Editing an antibody Fv against a DUF35 protein

A tryptophan in a helix near the N terminus, with a phenylalanine beside it, is the most distinctive residue of this site. The target is a DUF35 domain-containing protein from Natrialbaceae, and the binder is an antibody Fv. Every structure and binding effect here is computed, not measured.

Target: MQPWFVDFAEGIDDGDPIYLACAECGSTALPPRTVCPECGTRTLEERSLAETATVTASTTIFSSIPEFADETPYTVVIAAFDEGVQLTGQLRGADEVDRGESVTVNVEERGDDEWLITFSPTD

Starting Fv: VH: QVQLVESGGGVVRPGRSLRLSCAASGFNLEFYDMNWVRQAPGKGLEWVAYISDDGDDKYYRDSVKGRFTISRDDSKNTLYLQMNSLRTEDTAVYYCARVQVIFFSSYSTPTYLDVWGLGTTVTVSS VL: DIVMTQSPLSLSVTPGEPASISCRSSQSLGLSLSSEFADWYLQKPGHSPQLLIYLTLLRASGVPDRFSGSGSGTEYTLKISRVEAEDVGVYYCMQSDDSSSTFGQGTKLEIK

Modelled complex:
């Protein structure tokens, strides 16, 4: 599981994240699979994920456990891509975003092969 | 049609054993972590056990640890719960549930239970 | 271990009126980072539980938009903007850490 996520995150960093989609039903296979998780066919295609997504929800974390108190406040964003992929990440470049707002996906390297998905307002 | 169907429940005396099965259809079990959750008569939901998709990680609530064993046979698309040394407080409806994962970071992947089985009743009484 | 405490434990609501259910997680030694979110499940009378809200915020497929979730830190809320007769049942919040999952005690919703 971890190695595929590192590859995916590096793809975001490089501007060309790859995911698998079923050629028969269009379902996404993220994490990568050898068979479609919906219909069971083996016809899966690589596709490039868009750079932008639409915010579906957000919430701001003001208090956390003591180990992470100095990382607050931070905003968590849930965003949907037109391709049907949904990702969760931390907001950057703004304090808040509204539902329906356009965001650009990025990643931050947080340690050896430790990646965090981030979103920033488009513009 | 994604579905989970449990079986193997029954009435047994304390100290005996039962094995529950959970048959998955409409999806490949091998792609998913799985849970067992139980509900005593007139009570709330109680998590019992977890198994990872590759079977390498298993976790149990403290009150069943050492007595219950979760396992999977992905070639039969079936999840199991072996329940040994049963006690009256193990009396419940037992549900299996499919775990979904949301990708957030390489060190935090939130999960939720998106598909629940129909339940099978276990009664432990003298 | 996480302890999830729901309030109220029972709720009687006139159809068309709003309802609100809260869930507080305790902090215990070893609380996982992955427990920043809560999920909500509905068990209708005579049925298995069903996912209602996940990641604190998102409605499961087929869940009406009168249901909404919110929360941060240790406090989470499920709101129903206008209660309907089909909303009767027991509502459960849940959190997971790296090695365990915990449900709240449940909130029984009835129609007045």
């Amino acid at each position: 599981m971890q190695p595929w996520f590192v590859d995916f995150a590096e793809g975001i960093d490089d501007g060309d994240p790859i995911y698998l989609a079923c050629a028969e039903c269009g379902s996404t296979a993220l994490p990568p699979r050898t068979v479609c998780p919906e219909c069971g066919t083996r016809t899966l295609e690589e596709r490039s994920l868009a750079e932008t997504a639409t915010v579906t929800a957000s919430t701001t974390i003001f208090s956390s456990i003591p180990e992470f108190a100095d990382e607050t406040p931070y905003t968590v964003v849930i965003a949907a891509f037109d391709e049907g992929v949904q990702l969760t990440g931390q907001l950057r470049g703004a304090d808040e975003v509204d539902r329906g707002e356009s965001v650009t996906v990025n990643v931050e390297e947080r340690g050896d092969d430790e990646w965090l998905i981030t979103f920033s307002p488009t513009d | 049609q994604v579905q989970l169907v449990e079986s193997g429940g029954g009435v047994v005396r304390p100290g005996r054993s039962l094995r529950l099965s959970c048959a998955a259809s409409g999806f490949n079990l091998e792609f998913y972590d799985m849970n067992w959750v139980r509900q005593a008569p007139g009570k709330g939901l109680e998590w019992v056990a977890y198994i990872s998709d590759d079977g390498d990680d298993k976790y149990y609530r403290d009150s069943v640890k050492g007595r219950f064993t979760i396992s999977r046979d992905d070639s039969k698309n079936t999840l199991y719960l072996q329940m040994n040394s049963l006690r009256t407080e193990d009396t419940a409806v037992y549900y299996c549930a499919r775990v979904q994962v949301i990708f957030f970071s390489s060190y935090s992947t939130p999960t939720y239970l998106d598909v629940w089985g129909l339940g099978t009743t276990v009664t432990v009484s003298s | 271990d996480i302890v999830m405490t729901q309030s109220p434990l029972s709720l009687s609501v006139t159809p068309g009126e709003p309802a609100s259910i809260s869930c507080r997680s305790s902090q215990s030694l070893g609380l996982s980072l992955s427990s920043e979110f809560a999920d909500w499940y509905l068990q209708k009378p005579g049925h298995s539980p069903q996912l209602l809200i996940y990641l604190t915020l998102l409605r499961a497929s087929g869940v009406p938009d009168r249901f909404s979730g919110s929360g941060s830190g240790t406090e989470y809320t499920l709101k129903i903007s206008r209660v309907e007769a089909e909303d009767v049942g027991v509502y459960y919040c849940m959190q997971s850490d790296d090695s365990s999952s915990t449900f709240g005690q449940g909130t029984k919703l009835e129609i007045k």

Numbering is sequential along each chain, with no antibody scheme. Each round edits the best design so far, the incumbent, and is judged against it.

In round one, light-chain p.Leu57Ser appears to have no real effect on predicted binding. This CDR-L2 leucine lies against target Ala57, Ser58 and Thr59, whereas serine hydrogen bonds to Thr59. Other contacts shift both ways, so gains and losses may cancel. The starting design stays.

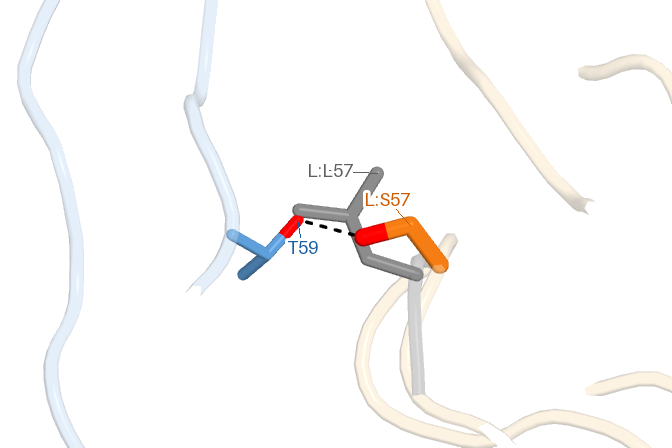
Light-chain p.Leu57Ser beside target Thr59, with the old binder laid onto the new pose, the old side chain gray, the new one orange and target residues blue. Throughout, dashed lines are the polar contacts of just the one model drawn; the description keeps to bonds found in a majority of the models.

Round two combines heavy-chain p.Phe31Trp and p.Ile102Leu with light-chain p.Phe37Met. The short version: likely no change in predicted binding. In CDR-H1, tryptophan keeps the contacts with target Arg33 and Val35 and adds Pro37. The CDR-H3 leucine reaches target Gln86, but in CDR-L1 methionine only grazes target Val76, where phenylalanine sits snugly. None is kept.

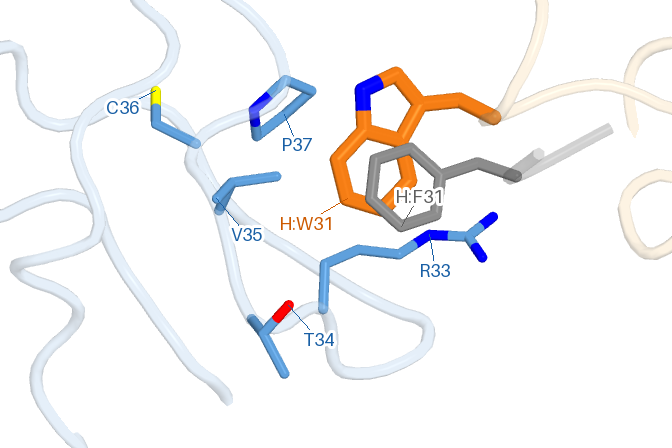
Heavy-chain p.Phe31Trp beside target Arg33, Val35 and Pro37.

When introduced in round three, heavy-chain p.Phe104Ser and light-chain p.Gln27Leu, p.Phe37Leu and p.Leu55Trp are predicted to impair binding. Heavy-chain Phe104, in CDR-H3, nestles among target Val76, Thr88, Gly89, Gln90 and Leu116. Serine probably cannot fill that space, but with four edits and no reliably modelled complex, the cause is uncertain.

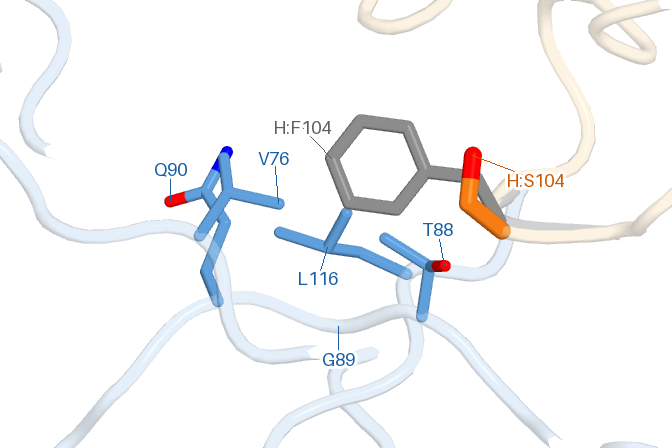
Heavy-chain p.Phe104Ser among target Val76, Thr88, Gln90 and Leu116.

Here's the takeaway for round four, heavy-chain p.Phe103Arg and p.Ser106Gly with light-chain p.Leu58Ile: predicted binding deteriorates. Heavy-chain Phe103 rests on target Met1, Trp4, Phe5 and Pro31, while heavy-chain Ser106 hydrogen bonds to the backbone of target Trp115. The variant cannot be placed with confidence. Plausibly, the greasy patch disfavors a charge, and glycine both removes a hydroxyl and loosens the loop.

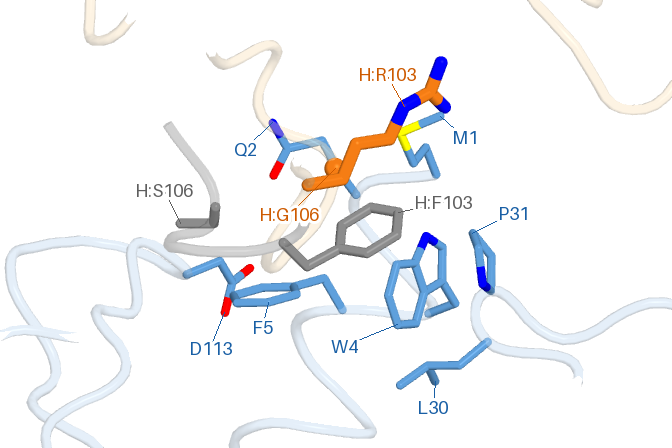
Heavy-chain p.Phe103Arg and p.Ser106Gly laid onto the earlier pose, near target Trp4, Phe5, Pro31 and Asp113.

In round five, the variant with heavy-chain p.Gly26Arg and p.Phe103Asp and light-chain p.Leu58Asp is a worse predicted binder than the incumbent. Carboxylates replace two hydrophobic side chains, the ring by target Trp4 and the leucine on target Ile78. Burying either charge should be costly, though there is no trustworthy pose to check. Heavy-chain Gly26 has no stable contact to lose.

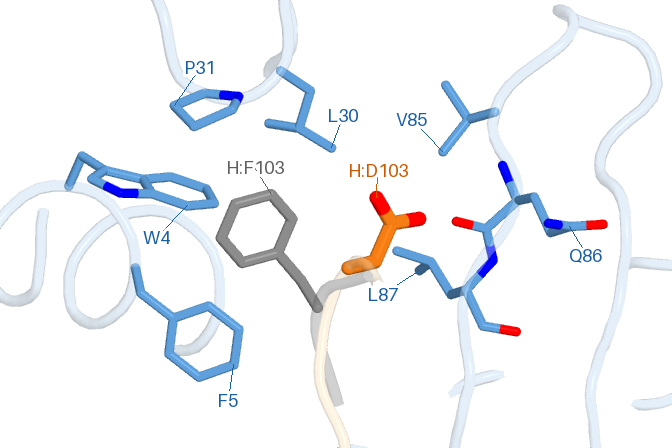
Heavy-chain p.Phe103Asp laid onto the earlier pose, near target Trp4, Phe5 and Pro31.

In round six, heavy-chain p.Phe104Asn with light-chain p.Tyr54Leu and p.Leu57Asp appears to impair modelled binding. The light-chain framework tyrosine only brushes target Gln86, and light-chain position 57 has already tolerated serine. Suspicion therefore falls again on losing the ring between target Val76 and Leu116, although the variant's placement is too uncertain to confirm it.

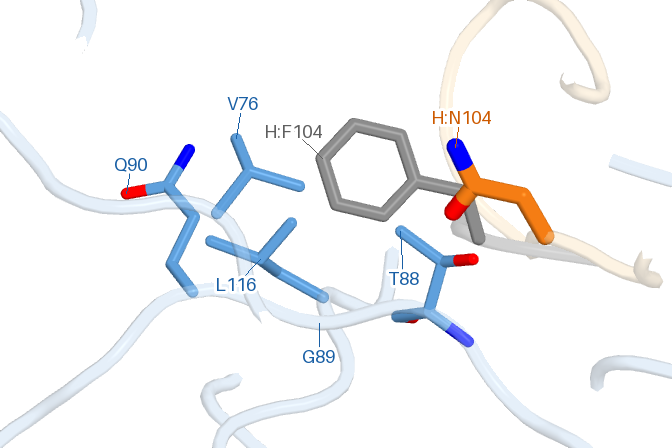
Heavy-chain p.Phe104Asn among target Val76, Thr88, Gln90 and Leu116.

The short version for round seven, light-chain p.Leu57Phe: likely no change in computed binding. The ring keeps leucine's contacts with target Ala57 and Thr59 and drops Ser58. Serine, leucine and phenylalanine all fare alike, which suggests a permissive position. The starting design is still the incumbent.

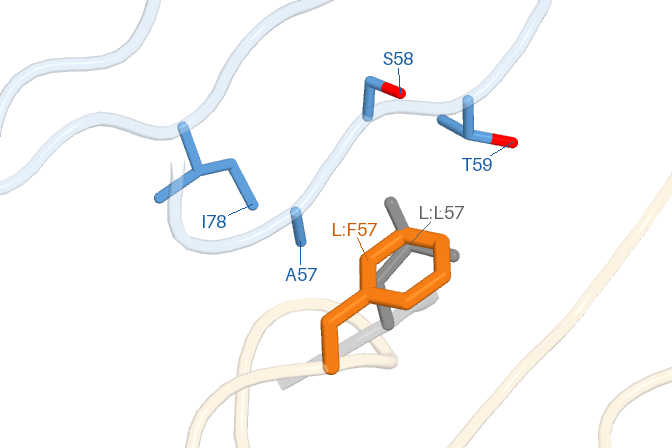
Light-chain p.Leu57Phe beside target Ala57, Ser58, Thr59 and Ile78.

When introduced in round eight, heavy-chain p.Phe103Tyr greatly improves predicted binding. Tyrosine stays on target Trp4, Phe5 and Pro31 and gives up Met1, while light-chain Ser32 picks up target Pro66. The hydroxyl may suit a partly exposed patch, but it shows no hydrogen bond to the target, and the contacts do not explain so large a gain. This becomes the incumbent.

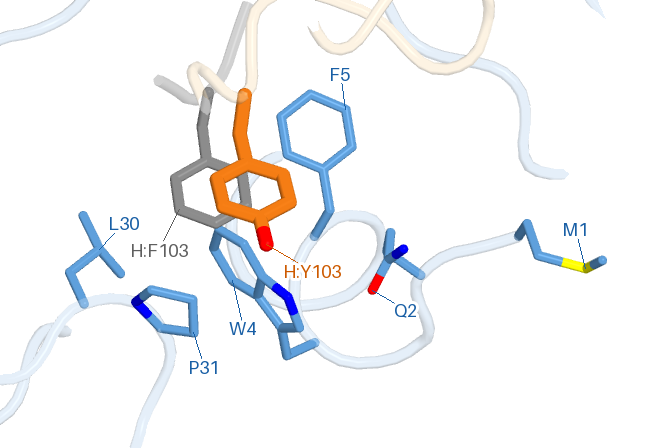
Heavy-chain p.Phe103Tyr beside target Met1, Trp4, Phe5 and Pro31.

Here's the takeaway for round nine, heavy-chain p.Asn28Val and p.Pro110Leu with light-chain p.Leu31Lys: predicted binding improves. The CDR-H1 asparagine merely skims the target loop around Pro37, whereas valine presses on that proline and makes a backbone hydrogen bond with it. The new leucine has no stable contact, and the lysine just grazes target Ile65. Heavy-chain Ser105 gains a hydrogen bond to target Glu67 as heavy-chain Tyr107 loses packing. Credit cannot be divided, and all three edits carry forward.

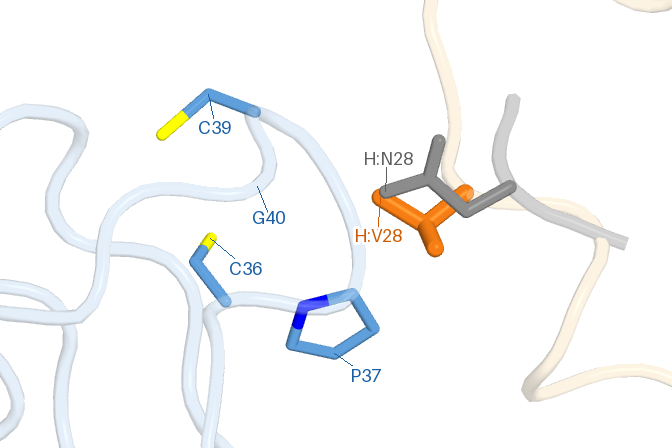
Heavy-chain p.Asn28Val beside target Cys36, Pro37 and Gly40.

In round ten, the heavy-chain p.Tyr103Val variant is a worse predicted binder than the incumbent. Valine still touches target Trp4 and Phe5 but loses Gln2 and Pro31. As a lone edit, it suggests that hydrophobicity is not enough here and that the ring's reach matters. Tyrosine stays.

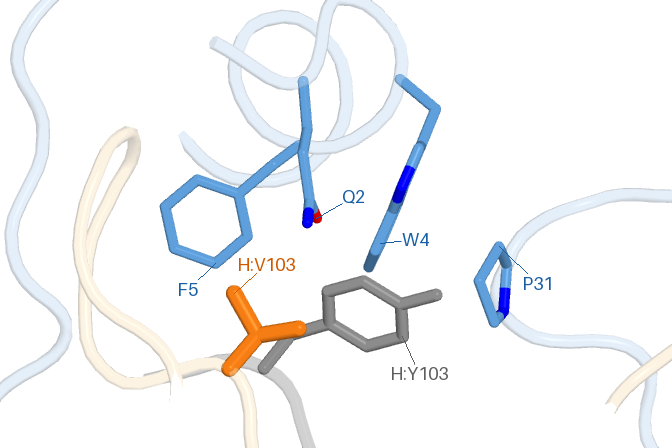
Heavy-chain p.Tyr103Val beside target Gln2, Trp4, Phe5 and Pro31.

In round eleven, heavy-chain p.Phe27Trp, p.Tyr103Met and p.Ser106Ile with light-chain p.Arg59Gly appear to impair predicted binding severely. Isoleucine keeps a contact with target Phe5 but loses serine's hydrogen bonds to target Gln2, Asp113 and Trp115, a plausible source of damage. Methionine finds other hydrophobic neighbors while leaving target Pro31, and the tryptophan remains peripheral. Removing the arginine's like charge near target Arg99 does not rescue the set.

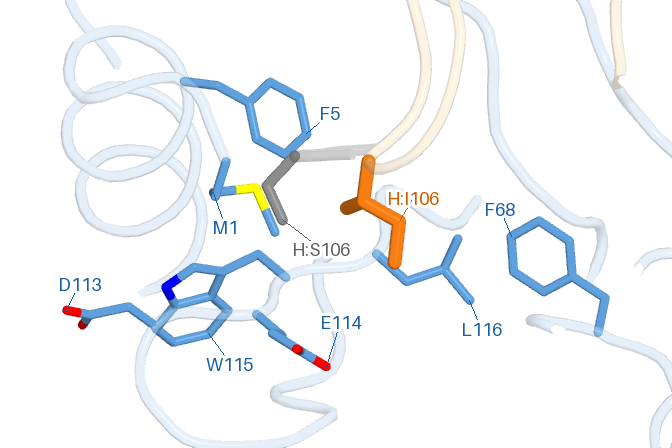
Heavy-chain p.Ser106Ile beside target Met1, Phe5, Asp113 and Trp115.

Round twelve combines heavy-chain p.Ile102Leu and p.Tyr107Leu with light-chain p.Leu29Asp and p.Glu36Gln. The short version: much better binding is expected. Heavy-chain Leu102 keeps target Thr88 and adds Gln86, while heavy-chain Tyr103 gains a backbone hydrogen bond with Thr88. Heavy-chain Leu107 trades target Met1 and Glu114 for Glu67.

In CDR-L1, light-chain Asp29 hydrogen bonds to the backbone of target Ser64, where leucine has no steady partner, and light-chain Gln36 adds target Ile61 to Ile65. A neutral amide may sit more easily than a carboxylate against those isoleucines. No edit is isolated, and p.Ile102Leu also belongs to the neutral set of round two. All four enter the incumbent.

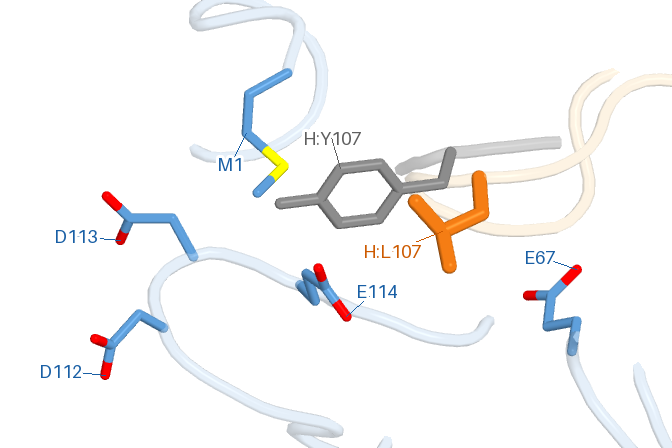
Heavy-chain p.Tyr107Leu near target Met1, Glu67 and Glu114.

When introduced in round thirteen, heavy-chain p.Val28Thr and p.Leu107Lys with light-chain p.Asp29Leu and p.Lys31Leu sharply impair predicted binding. Threonine still hydrogen bonds to target Pro37, but the backbone-to-backbone bond is gone, and light-chain Leu29 cannot reproduce aspartate's bond to target Ser64. Light-chain position 31 remains marginal. The new lysine forms a salt bridge with target Glu114, so an attractive new contact is no guarantee of a better design.

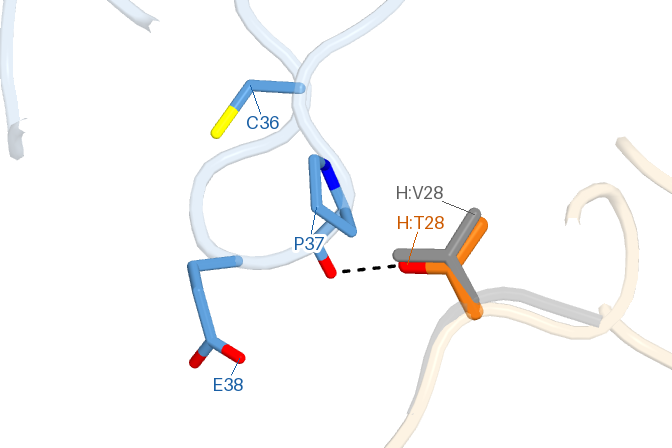
Heavy-chain p.Val28Thr beside target Cys36, Pro37 and Glu38, with the old binder laid onto the new pose.

Here's the takeaway for round fourteen, heavy-chain p.Val28Phe, p.Ser106Ala and p.Ser108Leu: predicted binding deteriorates badly. Phenylalanine leaves target Pro37 for Val35 and Gly40, alanine loses the bonds to target Trp115, and leucine swaps a hydrogen bond with target Glu67 for packing on Ile65 and Phe68. The salt bridge from heavy-chain Asp53 to target Arg33 also goes. Extra hydrophobic contact apparently cannot replace these polar anchors.

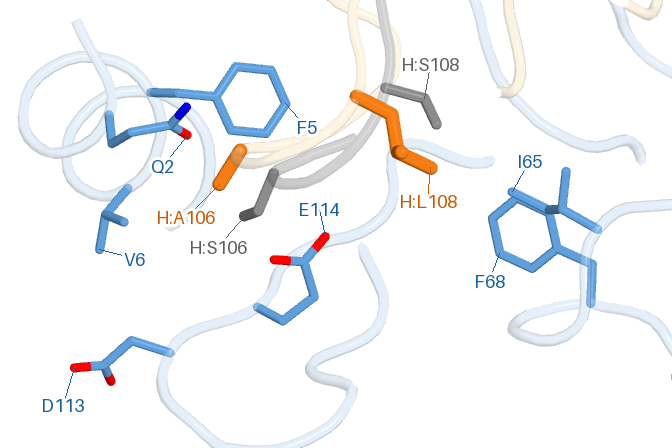
Heavy-chain p.Ser106Ala and p.Ser108Leu near target Phe5, Ile65, Phe68 and Glu114.

In round fifteen, the variant with heavy-chain p.Val28Tyr, p.Leu107Phe and p.Leu110Pro and light-chain p.Lys31Pro is a far worse predicted binder than the incumbent. Tyrosine touches target Pro37 without valine's backbone bond. Heavy-chain Leu110 by now rests on target Thr88, whereas neither proline holds a contact, and heavy-chain Leu102 and Tyr103 also lose their packing and backbone pairing with Thr88. That may outweigh phenylalanine's wider spread over target Glu67, Phe68, Arg110 and Glu114.

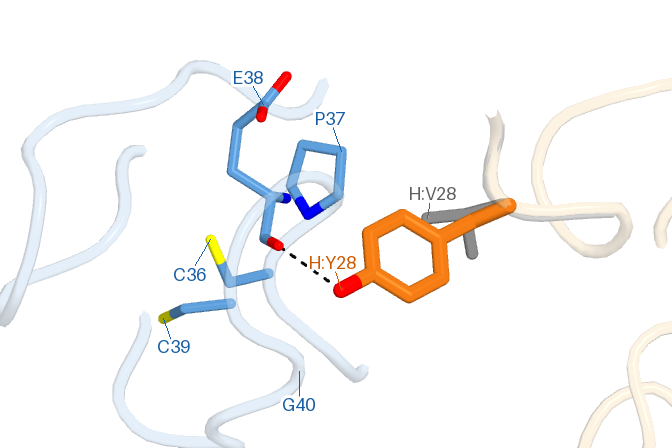
Heavy-chain p.Val28Tyr beside target Cys36, Pro37 and Gly40, with the old binder laid onto the new pose.

The best design overall comes from round twelve and is predicted to bind far better than the start, with a confidently modelled interface. It carries heavy-chain p.Asn28Val, p.Ile102Leu, p.Phe103Tyr, p.Tyr107Leu and p.Pro110Leu, and light-chain p.Leu29Asp, p.Leu31Lys and p.Glu36Gln.

Final Fv: VH: QVQLVESGGGVVRPGRSLRLSCAASGFVLEFYDMNWVRQAPGKGLEWVAYISDDGDDKYYRDSVKGRFTISRDDSKNTLYLQMNSLRTEDTAVYYCARVQVLYFSSLSTLTYLDVWGLGTTVTVSS VL: DIVMTQSPLSLSVTPGEPASISCRSSQSDGKSLSSQFADWYLQKPGHSPQLLIYLTLLRASGVPDRFSGSGSGTEYTLKISRVEAEDVGVYYCMQSDDSSSTFGQGTKLEIK

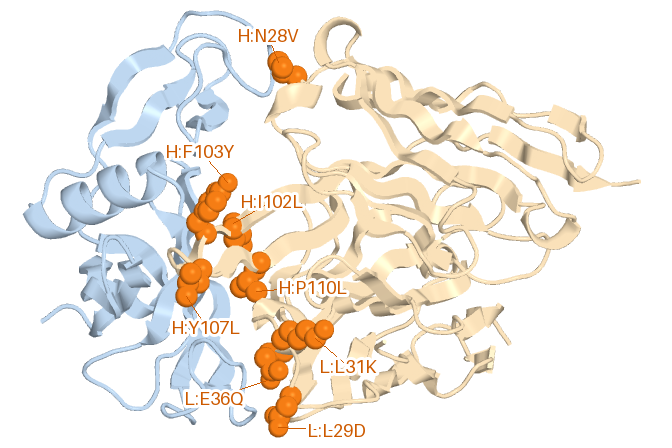
The final complex, with the target pale blue, the binder pale orange and side chains that differ from the start as orange spheres.

Against this target, the predictions favor a CDR-H3 that combines aromatic packing with backbone hydrogen bonds to the target's strands. The clearest preference is tyrosine at heavy-chain 103, against target Trp4, Phe5 and Pro31. Grouped edits also support phenylalanine at heavy-chain 104, between target Val76 and Leu116, and serines at heavy-chain 106 and 108, bonded to target Trp115 and Glu67.

Around that core, again on grouped evidence, they favor a compact valine at heavy-chain 28 on target Pro37, leucines at heavy-chain 102 and 110 on target Thr88, and a hydrogen bond acceptor at light-chain 29 for target Ser64. Light-chain 57 looks tolerant. The predictions disfavor small or charged replacements for the two central rings, bulky aromatics at heavy-chain 28, and trading hydrogen bonds to the target's backbone for more hydrophobic surface.